# Reshaping a nanobody against a mussel RING ligase

The surface this nanobody covered was part loop and part helix. It belonged to a RING-type E3 ubiquitin transferase from Dreissena polymorpha, and the sequence used may be just one domain of that protein. Every structure and binding effect here was computed, with no experimental measurements involved.

Target: MSASTSRQDLCPICKEEIEISKNNWVAIQWKGVKGINEASVKRKDNLVIEAGTKVHKKCRQHYTNDKSIKSYVEKQSCSSVQKRTTRQSS

Starting nanobody: QVQLVESGGGLVQTGGSLRLSCAASGRTIIDYRIGWFRQAPGKEREFVSSINVLLGSTFYANSVKGRFTISRDNAKNTVYLQMNSLKAEDTAVYYCAALDIYAAGRGIPEAYDYWGQGTQVTVSS

Structure prediction before any mutation:
Amino acid sequence: MSASTSRQDLCPICKEEIEISKNNWVAIQWKGVKGINEASVKRKDNLVIEAGTKVHKKCRQHYTNDKSIKSYVEKQSCSSVQKRTTRQSS
Amino acid sequence: QVQLVESGGGLVQTGGSLRLSCAASGRTIIDYRIGWFRQAPGKEREFVSSINVLLGSTFYANSVKGRFTISRDNAKNTVYLQMNSLKAEDTAVYYCAALDIYAAGRGIPEAYDYWGQGTQVTVSS
């Protein structure tokens, strides 16, 4: 028996499940795509999304916020942590 | 650069409760996922719980699910771990750690960039 909704919508920004019942998410429209893509360029994290993608409202707001972008970029220079896991699935 | 200080560890009997605090300074915790990890002598550091401070979403290792609760107080820039129904196997040094809110690896100690010094939790029978 399938126990859960393991392949549900994931927010591509935070990579966490979107809880549909909480109504704390939005399907990104074309204007939002532009904003997120601009933020991704500044963050150099290669995030690519399309219109219709579900994201958490707070993640969209935070991800595109200049102060949060600056904080992220500063951490990259201090930490050098890459955005991949050290564990490979196969 | 964020600094993390754990507090609230101590000696407690089996079945008891303890509340750990992770006070952050230098940066607001809203930019981070805060995780709790623990390490018993001779063992690898293991994931206990994490919170995405922005969303408030929480994650738990199976061994603590239902007994531990992670929470945050953004005004105090602090994350808490409420530990109930404590068992001898919960004895360990508990560390809080910070990972960028959007980075992968929330359950992987090597992904976390900033660490507290740890607080000892000892559960006696």
């Amino acid at each position: 028996m399938s126990a859960s909704t393991s392949r549900q919508d994931l927010c591509p920004i935070c990579k966490e499940e979107i809880e549909i019942s909480k109504n704390n998410w939005v399907a990104i429209q074309w204007k939002g795509v532009k904003g997120i893509n601009e933020a991704s360029v500044k963050r150099k994290d290669n995030l690519v999304i399309e219109a219709g993608t579900k994201v958490h409202k707070k993640c969209r707001q935070h991800y595109t916020n200049d102060k949060s972008i600056k904080s992220y970029v500063e951490k990259q220079s201090c930490s050098s942590v890459q955005k991949r896991t050290t564990r490979q699935s196969s | 650069q964020v600094q993390l200080v754990e507090s609230g560890g101590g000696l407690v009997q089996t079945g008891g409760s303890l509340r750990l605090s992770c006070a952050a300074s230098g940066r607001t915790i809203i930019d981070y996922r805060i995780g709790w990890f623990r390490q018993a002598p001779g063992k690898e550091r293991e994931f206990v719980s994490s919170i995405n401070v922005l969303l408030g979403s929480t994650f738990y290792a199976n061994s603590v699910k239902g007994r531990f609760t992670i929470s945050r107080d953004n005004a105090k820039n602090t994350v808490y771990l409420q530990m109930n129904s404590l068992k001898a196997e919960d004895t360990a040094v508990y560390y809080c750690a910070a990972l960028d809110i959007y980075a992968a690896g929330r359950g992987i100690p090597e992904a976390y960039d900033y660490w507290g010094q740890g607080t000892q939790v000892t559960v006696s029978s």

On the target, the site joined the I13–E16 loop, H56 on a strand, and helical stretches spanning K58–Y63 and S71–K75. Numbering runs sequentially along each chain, without an antibody scheme. A script chose the replacements, and each variant was compared with the template, the best design up to that point.

## Variant 1: R33→L + D100→M

In CDR1, R33 formed a salt bridge with target E16 and hydrogen-bonded to the target's C14 backbone. In CDR3, D100 lay against target Y72 and paired with target K75.

Following these replacements, the binder was predicted to bind less tightly. L33 made no lasting contact, while M100 touched Y72 and K75 without a salt bridge. Binder Y102 also lost its bond to the target's Y63 backbone. Removing charges that complemented the target probably explained the decline.

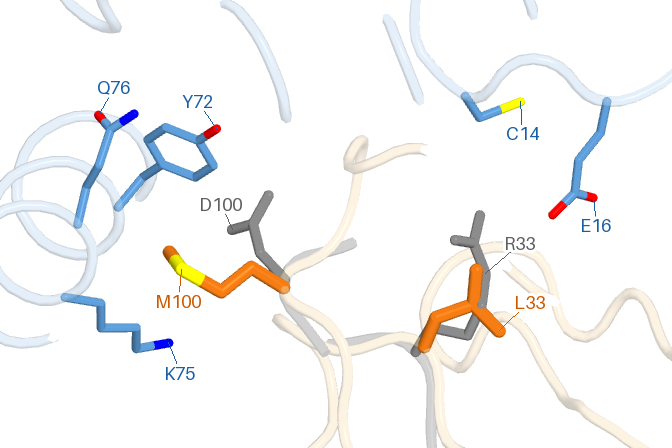
D100→M + R33→L near target C14, E16, Y72 and K75, with old side chains in gray, new ones in orange and target residues in blue. Dashes in these pictures mark polar contacts in a single prediction; the description keeps to bonds found in a majority of the models.

## Variant 2: L55→R + Y102→L

L55 in CDR2 rested on target H56 and C59. Y102 in CDR3 covered target I13, C14, H62 and Y63, hydrogen-bonding to H62, to the Y63 backbone and, through its own backbone, to target K15.

This sequence bound more loosely in the prediction. R55 kept leucine's neighbors, adding a hydrogen bond to H56 and a salt bridge with target E16. L102 touched target I13, Y63 and Y72, but only its backbone hydrogen bond survived. Either change could have been responsible.

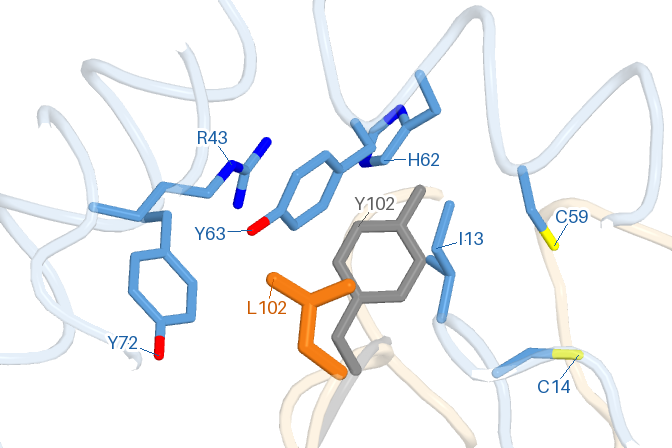
Y102→L among target I13, C14, H62, Y63 and Y72.

## Variant 3: L54→Y + S57→A

Both positions lay in CDR2, where L54 nestled against target K58, C59 and H62, and S57 hydrogen-bonded to target E16.

The predicted consequence was severe impairment, with no reliable placement of the binder. Tyrosine may have crowded the helix, and alanine lacked serine's hydroxyl, but neither explanation could be checked.

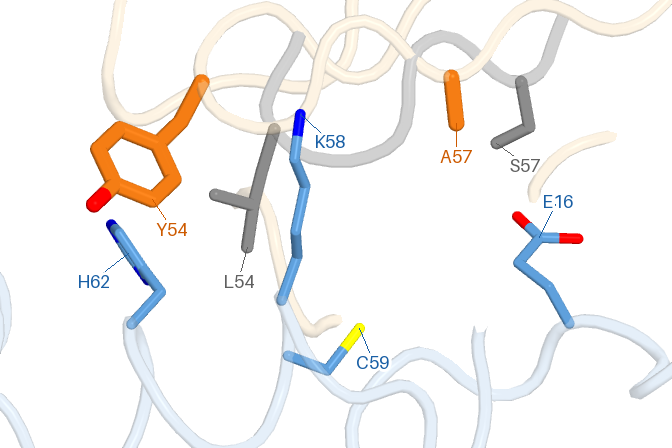
L54→Y + S57→A with target E16, K58, C59 and H62.

## Variant 4: Y102→P + D113→Y

Y102 bridged the target's loop and its H62–Y63 helical turn. D113, further along CDR3, had no regular partner.

For this variant, computed binding deteriorated sharply, and no convincing complex emerged. Proline restricts the backbone and has no amide hydrogen, so it may have disrupted the backbone bond to target K15.

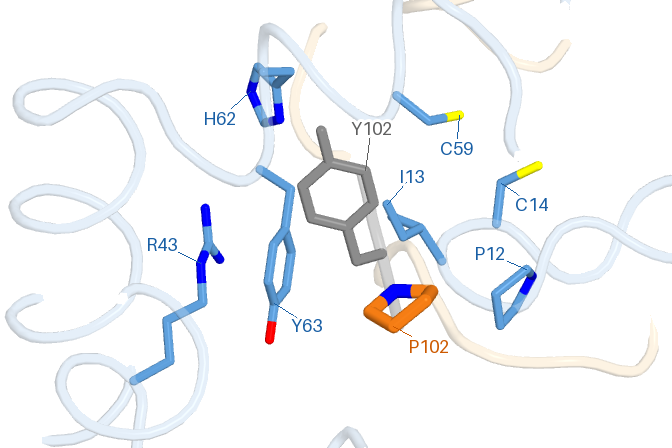
Y102→P beside target I13, C14, H62 and Y63.

## Variant 5: R33→Y + L55→F

R33 held target C14 and E16, while L55 leaned on target H56 and C59.

In this variant, predicted recognition was far poorer, and the binder's position was uncertain. Losing the positive charge beside E16 was a plausible cause, although the larger ring at 55 could also have interfered.

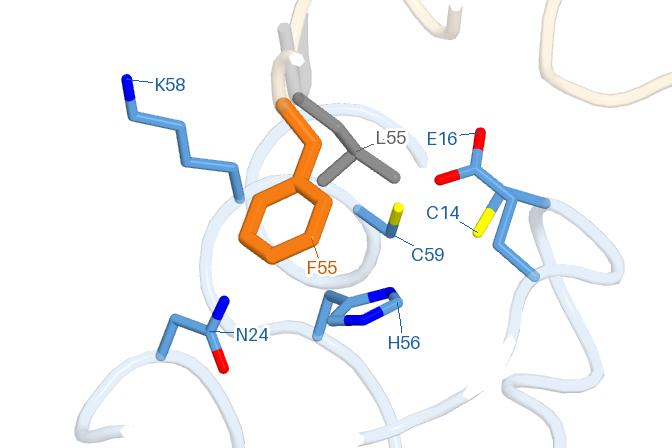
L55→F near target H56, K58 and C59.

## Variant 6: R27→I + R33→K

These CDR1 arginines each paired with a target glutamate, R27 with E74 and R33 with E16.

With both replaced, the binder was expected to bind more tightly, and it became the template. I27 had no persistent contact. K33 preserved the salt bridge and the bond to the target's C14 backbone, and also lay against E16.

The binder shifted, bringing its A104 onto target K15 and its R106 into salt bridges with target E16 and E17. Binder D31, S57 and Y102 let go of target S71, E16 and C14, respectively. Lysine's slimmer tip may have allowed a better seating of CDR3.

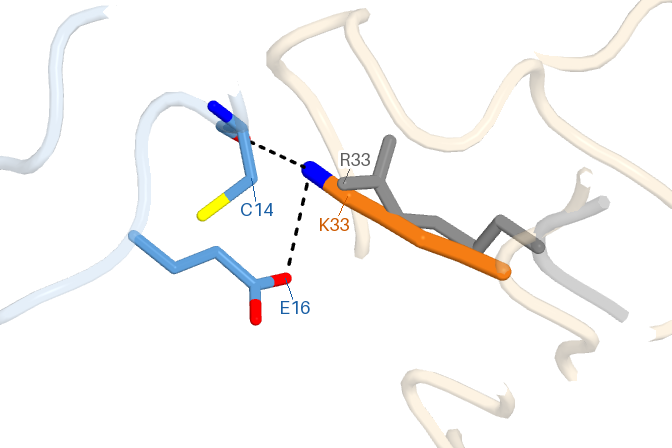
R33→K beside target C14 and E16.

## Variant 7: K33→R + D113→A

In the new template, K33 gripped target C14 and E16, and D113 formed a salt bridge with target K83.

The sequence containing these replacements was modelled as a looser binder. A113 lost K83, and R33 kept the polar contacts but not the packing on E16. The binder shifted again, regaining the earlier S57 and Y102 contacts while A104 left target K15 and R106 left target E17. This partial reversal suggested that lysine suited position 33 better.

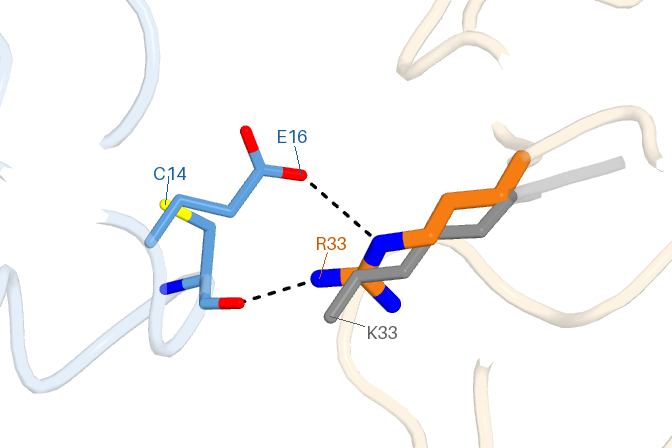
K33→R beside target C14 and E16.

## Variant 8: I101→Q + D113→S

In CDR3, I101 only grazed target C14 and H62, while D113 paired with target K83.

The change had essentially no net effect on predicted binding, and the template stayed. Q101 brushed target C14 and C59, and S113 brushed K83. The salt bridge seemed dispensable, which pointed toward position 33 as the cause of variant 7's decline.

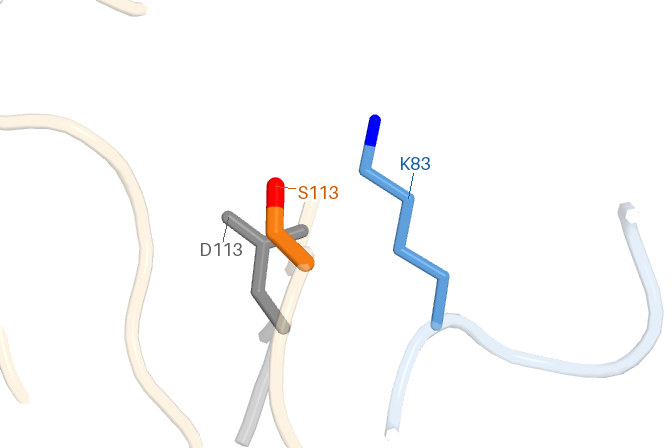
D113→S near target K83.

## Variant 9: Y32→H + L54→E

Y32 in CDR1 lightly touched target K75, and L54 sat against target K58, C59 and H62.

For this variant, modelled binding deteriorated greatly, leaving no trustworthy arrangement to inspect. Glutamate might have seemed a natural partner for K58, but nearby opposite charges do not guarantee a fit. The cause remained unresolved.

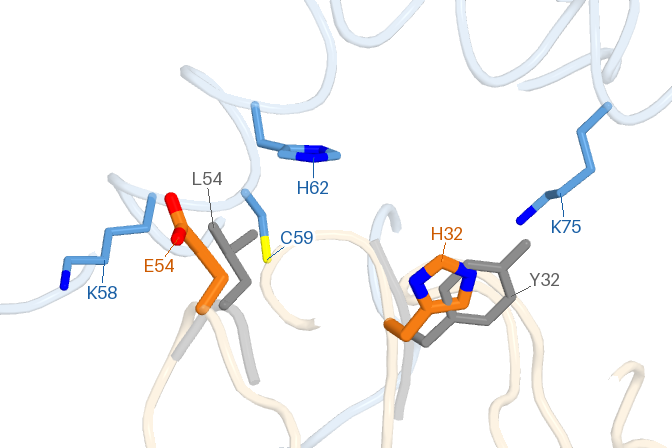
L54→E + Y32→H with target K58, C59, H62 and K75.

## Variant 10: L54→A + E110→D

L54 spanned target K58, C59 and H62, whereas E110 in CDR3 made no consistent contact.

Here, computed recognition was much poorer. A54 reached only H62, and D110 remained unengaged. Binder N52 and R106 both lost their hold on target E16. A methyl group may have given CDR2 too little purchase on the helix, loosening neighboring contacts too.

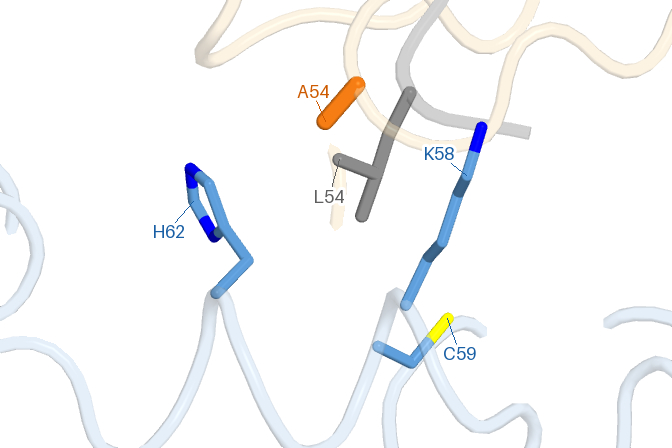
L54→A facing target K58, C59 and H62.

## Variant 11: I27→Y + I101→V + Y102→T

I27 had no stable partner, and I101 skimmed target C14 and H62. Y102 touched target I13, R43, H62, Y63 and Y72, with hydrogen bonds to H62, Y63 and K15.

Following these replacements, the binder was predicted to bind far more tightly, and it took over as template. Y27 made no lasting contact, and V101 remained marginal. T102 retained only packing on I13 and Y63 and the backbone bond to K15. Binder D31 regained target S71, while the salt bridges to target E17 and K83 disappeared.

The contacts did not explain so large a gain. Compact, beta-branched residues may have shaped CDR3 favorably, but no replacement could be credited alone.

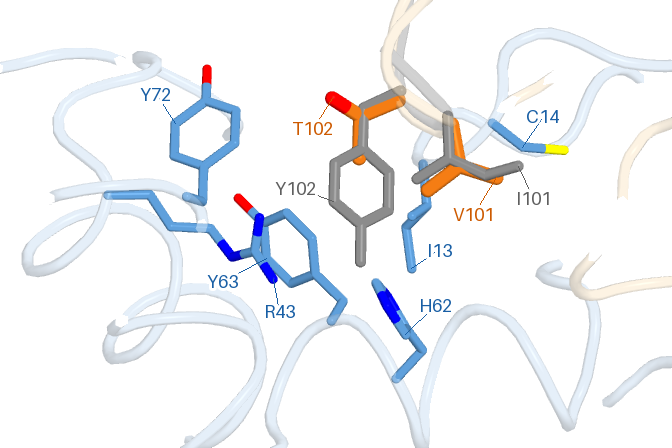
Y102→T + I101→V among target I13, C14, R43, H62, Y63 and Y72.

## Variant 12: Y32→F + D100→E

Y32 now lay against target K75 and hydrogen-bonded to it. D100 formed a salt bridge with the same lysine and touched target Y72.

This sequence bound more tightly in the model and became the template. F32 kept the packing without the hydrogen bond, and E100 added packing on K75 to aspartate's contacts. Binder D31 also paired with K75, and binder Y27 settled on target S71 and hydrogen-bonded to target E74, although T102 left target I13. Enclosing the lysine with acids at its tip and nonpolar atoms along its stem probably helped.

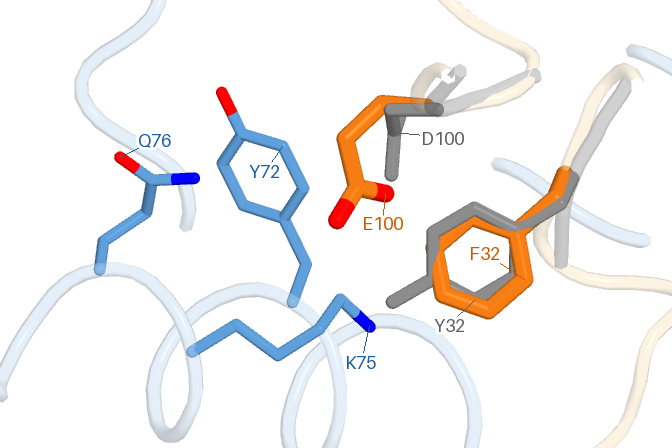
D100→E + Y32→F around target Y72 and K75.

## Variant 13: Y27→F + L55→H

Y27 rested on target S71 and K75 and hydrogen-bonded to target E74. L55 covered target H56 and C59.

The computed result was impaired binding. F27 disengaged, and H55 traded C59 for target K58. Binder D31 and E100 lost their salt bridges to K75, which paired with binder D113 instead, and T102 regained target I13. Tyrosine's hydroxyl may have helped organize the K75 region, though histidine could share the blame.

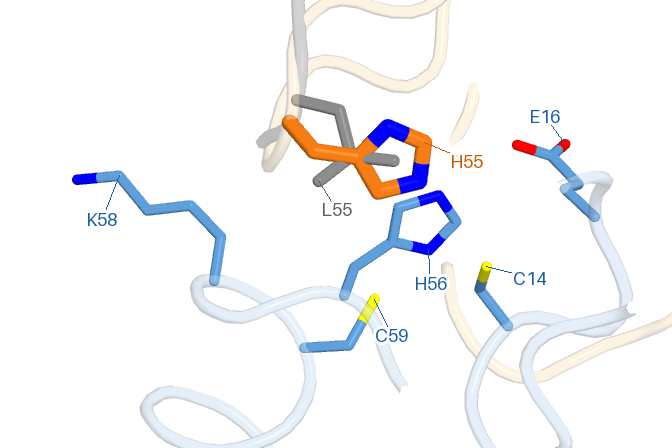
L55→H near target H56, K58 and C59.

## Variant 14: N52→H + L54→D

In CDR2, N52 touched and hydrogen-bonded to target E16, while L54 lay across target K58, C59 and H62.

For this variant, predicted binding persisted about unchanged, so the template was kept. H52 moved onto target C14, and D54 touched only K58. Binder F59 left E16, but binder I30 reached H62. That new contact, and perhaps aspartate's attraction to lysine, may have offset the losses. Leucine was evidently replaceable in this combination.

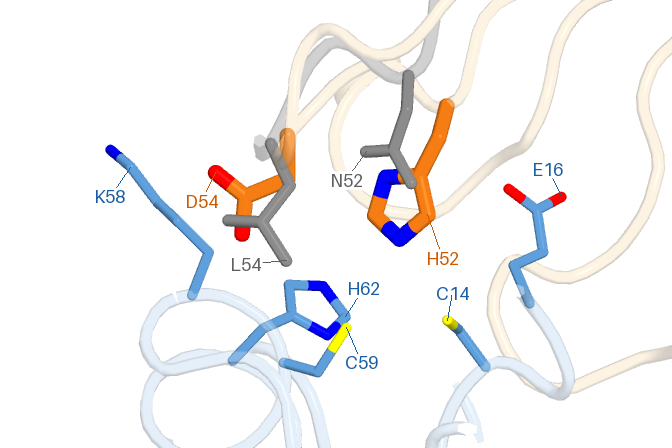
L54→D + N52→H with target C14, E16, K58, C59 and H62.

## Variant 15: K33→S + L54→F

K33 engaged target C14 and E16, and L54 contacted target K58, C59 and H62.

In this variant, expected recognition was far poorer, with no dependable binding position. Serine lacked lysine's reach and charge, and phenylalanine may have been too bulky for the helix.

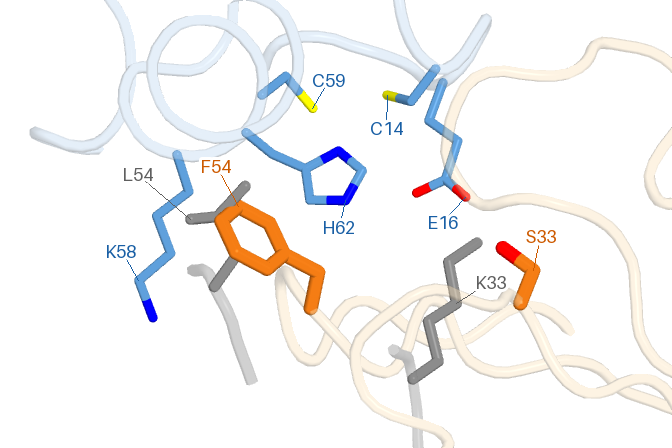
L54→F + K33→S with target C14, E16, K58, C59 and H62.

## Variant 16: N52→K + R106→K

Both old residues met target E16, N52 through a hydrogen bond and R106, from CDR3, through a salt bridge.

Following these replacements, the binder was predicted to bind much less tightly and could not be placed with confidence. Clustering lysines beside binder K33 may have caused repulsion, and K106 lacked arginine's broad hydrogen-bonding tip.

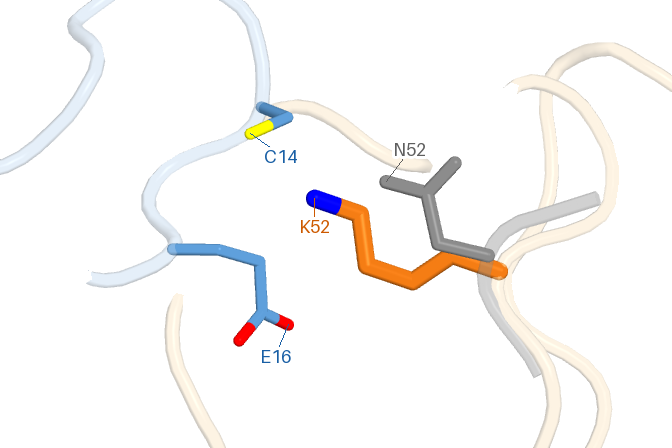
N52→K near target C14 and E16.

## What this target wants from a binder

Variant 12 was the best overall, with a confidently modelled interface and far stronger predicted binding than the start. It carried R27→Y + Y32→F + R33→K + D100→E + I101→V + Y102→T.

Final nanobody: QVQLVESGGGLVQTGGSLRLSCAASGYTIIDFKIGWFRQAPGKEREFVSSINVLLGSTFYANSVKGRFTISRDNAKNTVYLQMNSLKAEDTAVYYCAALEVTAAGRGIPEAYDYWGQGTQVTVSS

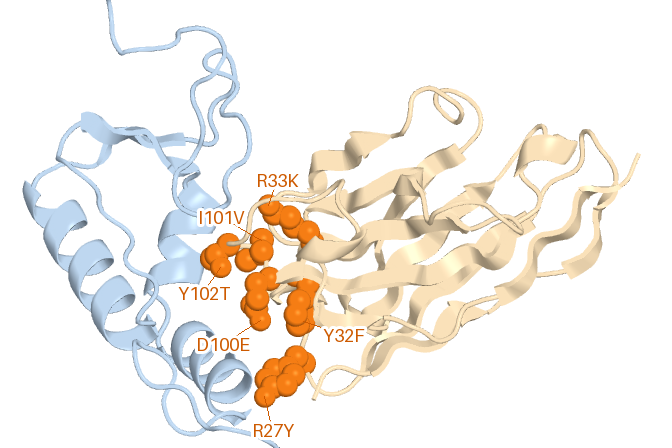
The whole final complex, with the target in pale blue, the binder in pale orange and side chains differing from the start as orange spheres.

The predictions favored complementary charges at opposite ends of the site. Target E16 was held by binder K33 and R106, supported by N52 and F59, with lysine apparently preferable to arginine at 33. Target K75 suited acids at binder positions 31 and 100 and aromatic rings at 27 and 32, with the Y27 hydroxyl reaching target E74.

Between them, the models favored leucines at binder positions 54 and 55 against the target's H56–H62 surface, although D54 was tolerated alongside H52. In CDR3, compact V101 and T102 served well, with the T102 backbone and A104 holding target K15.

The predictions argued against uncharged residues at 33, proline at 102, extra lysines around target E16, and aromatic rings, alanine or glutamate at 54. Because replacements always came in combination, each of these preferences remained an inference.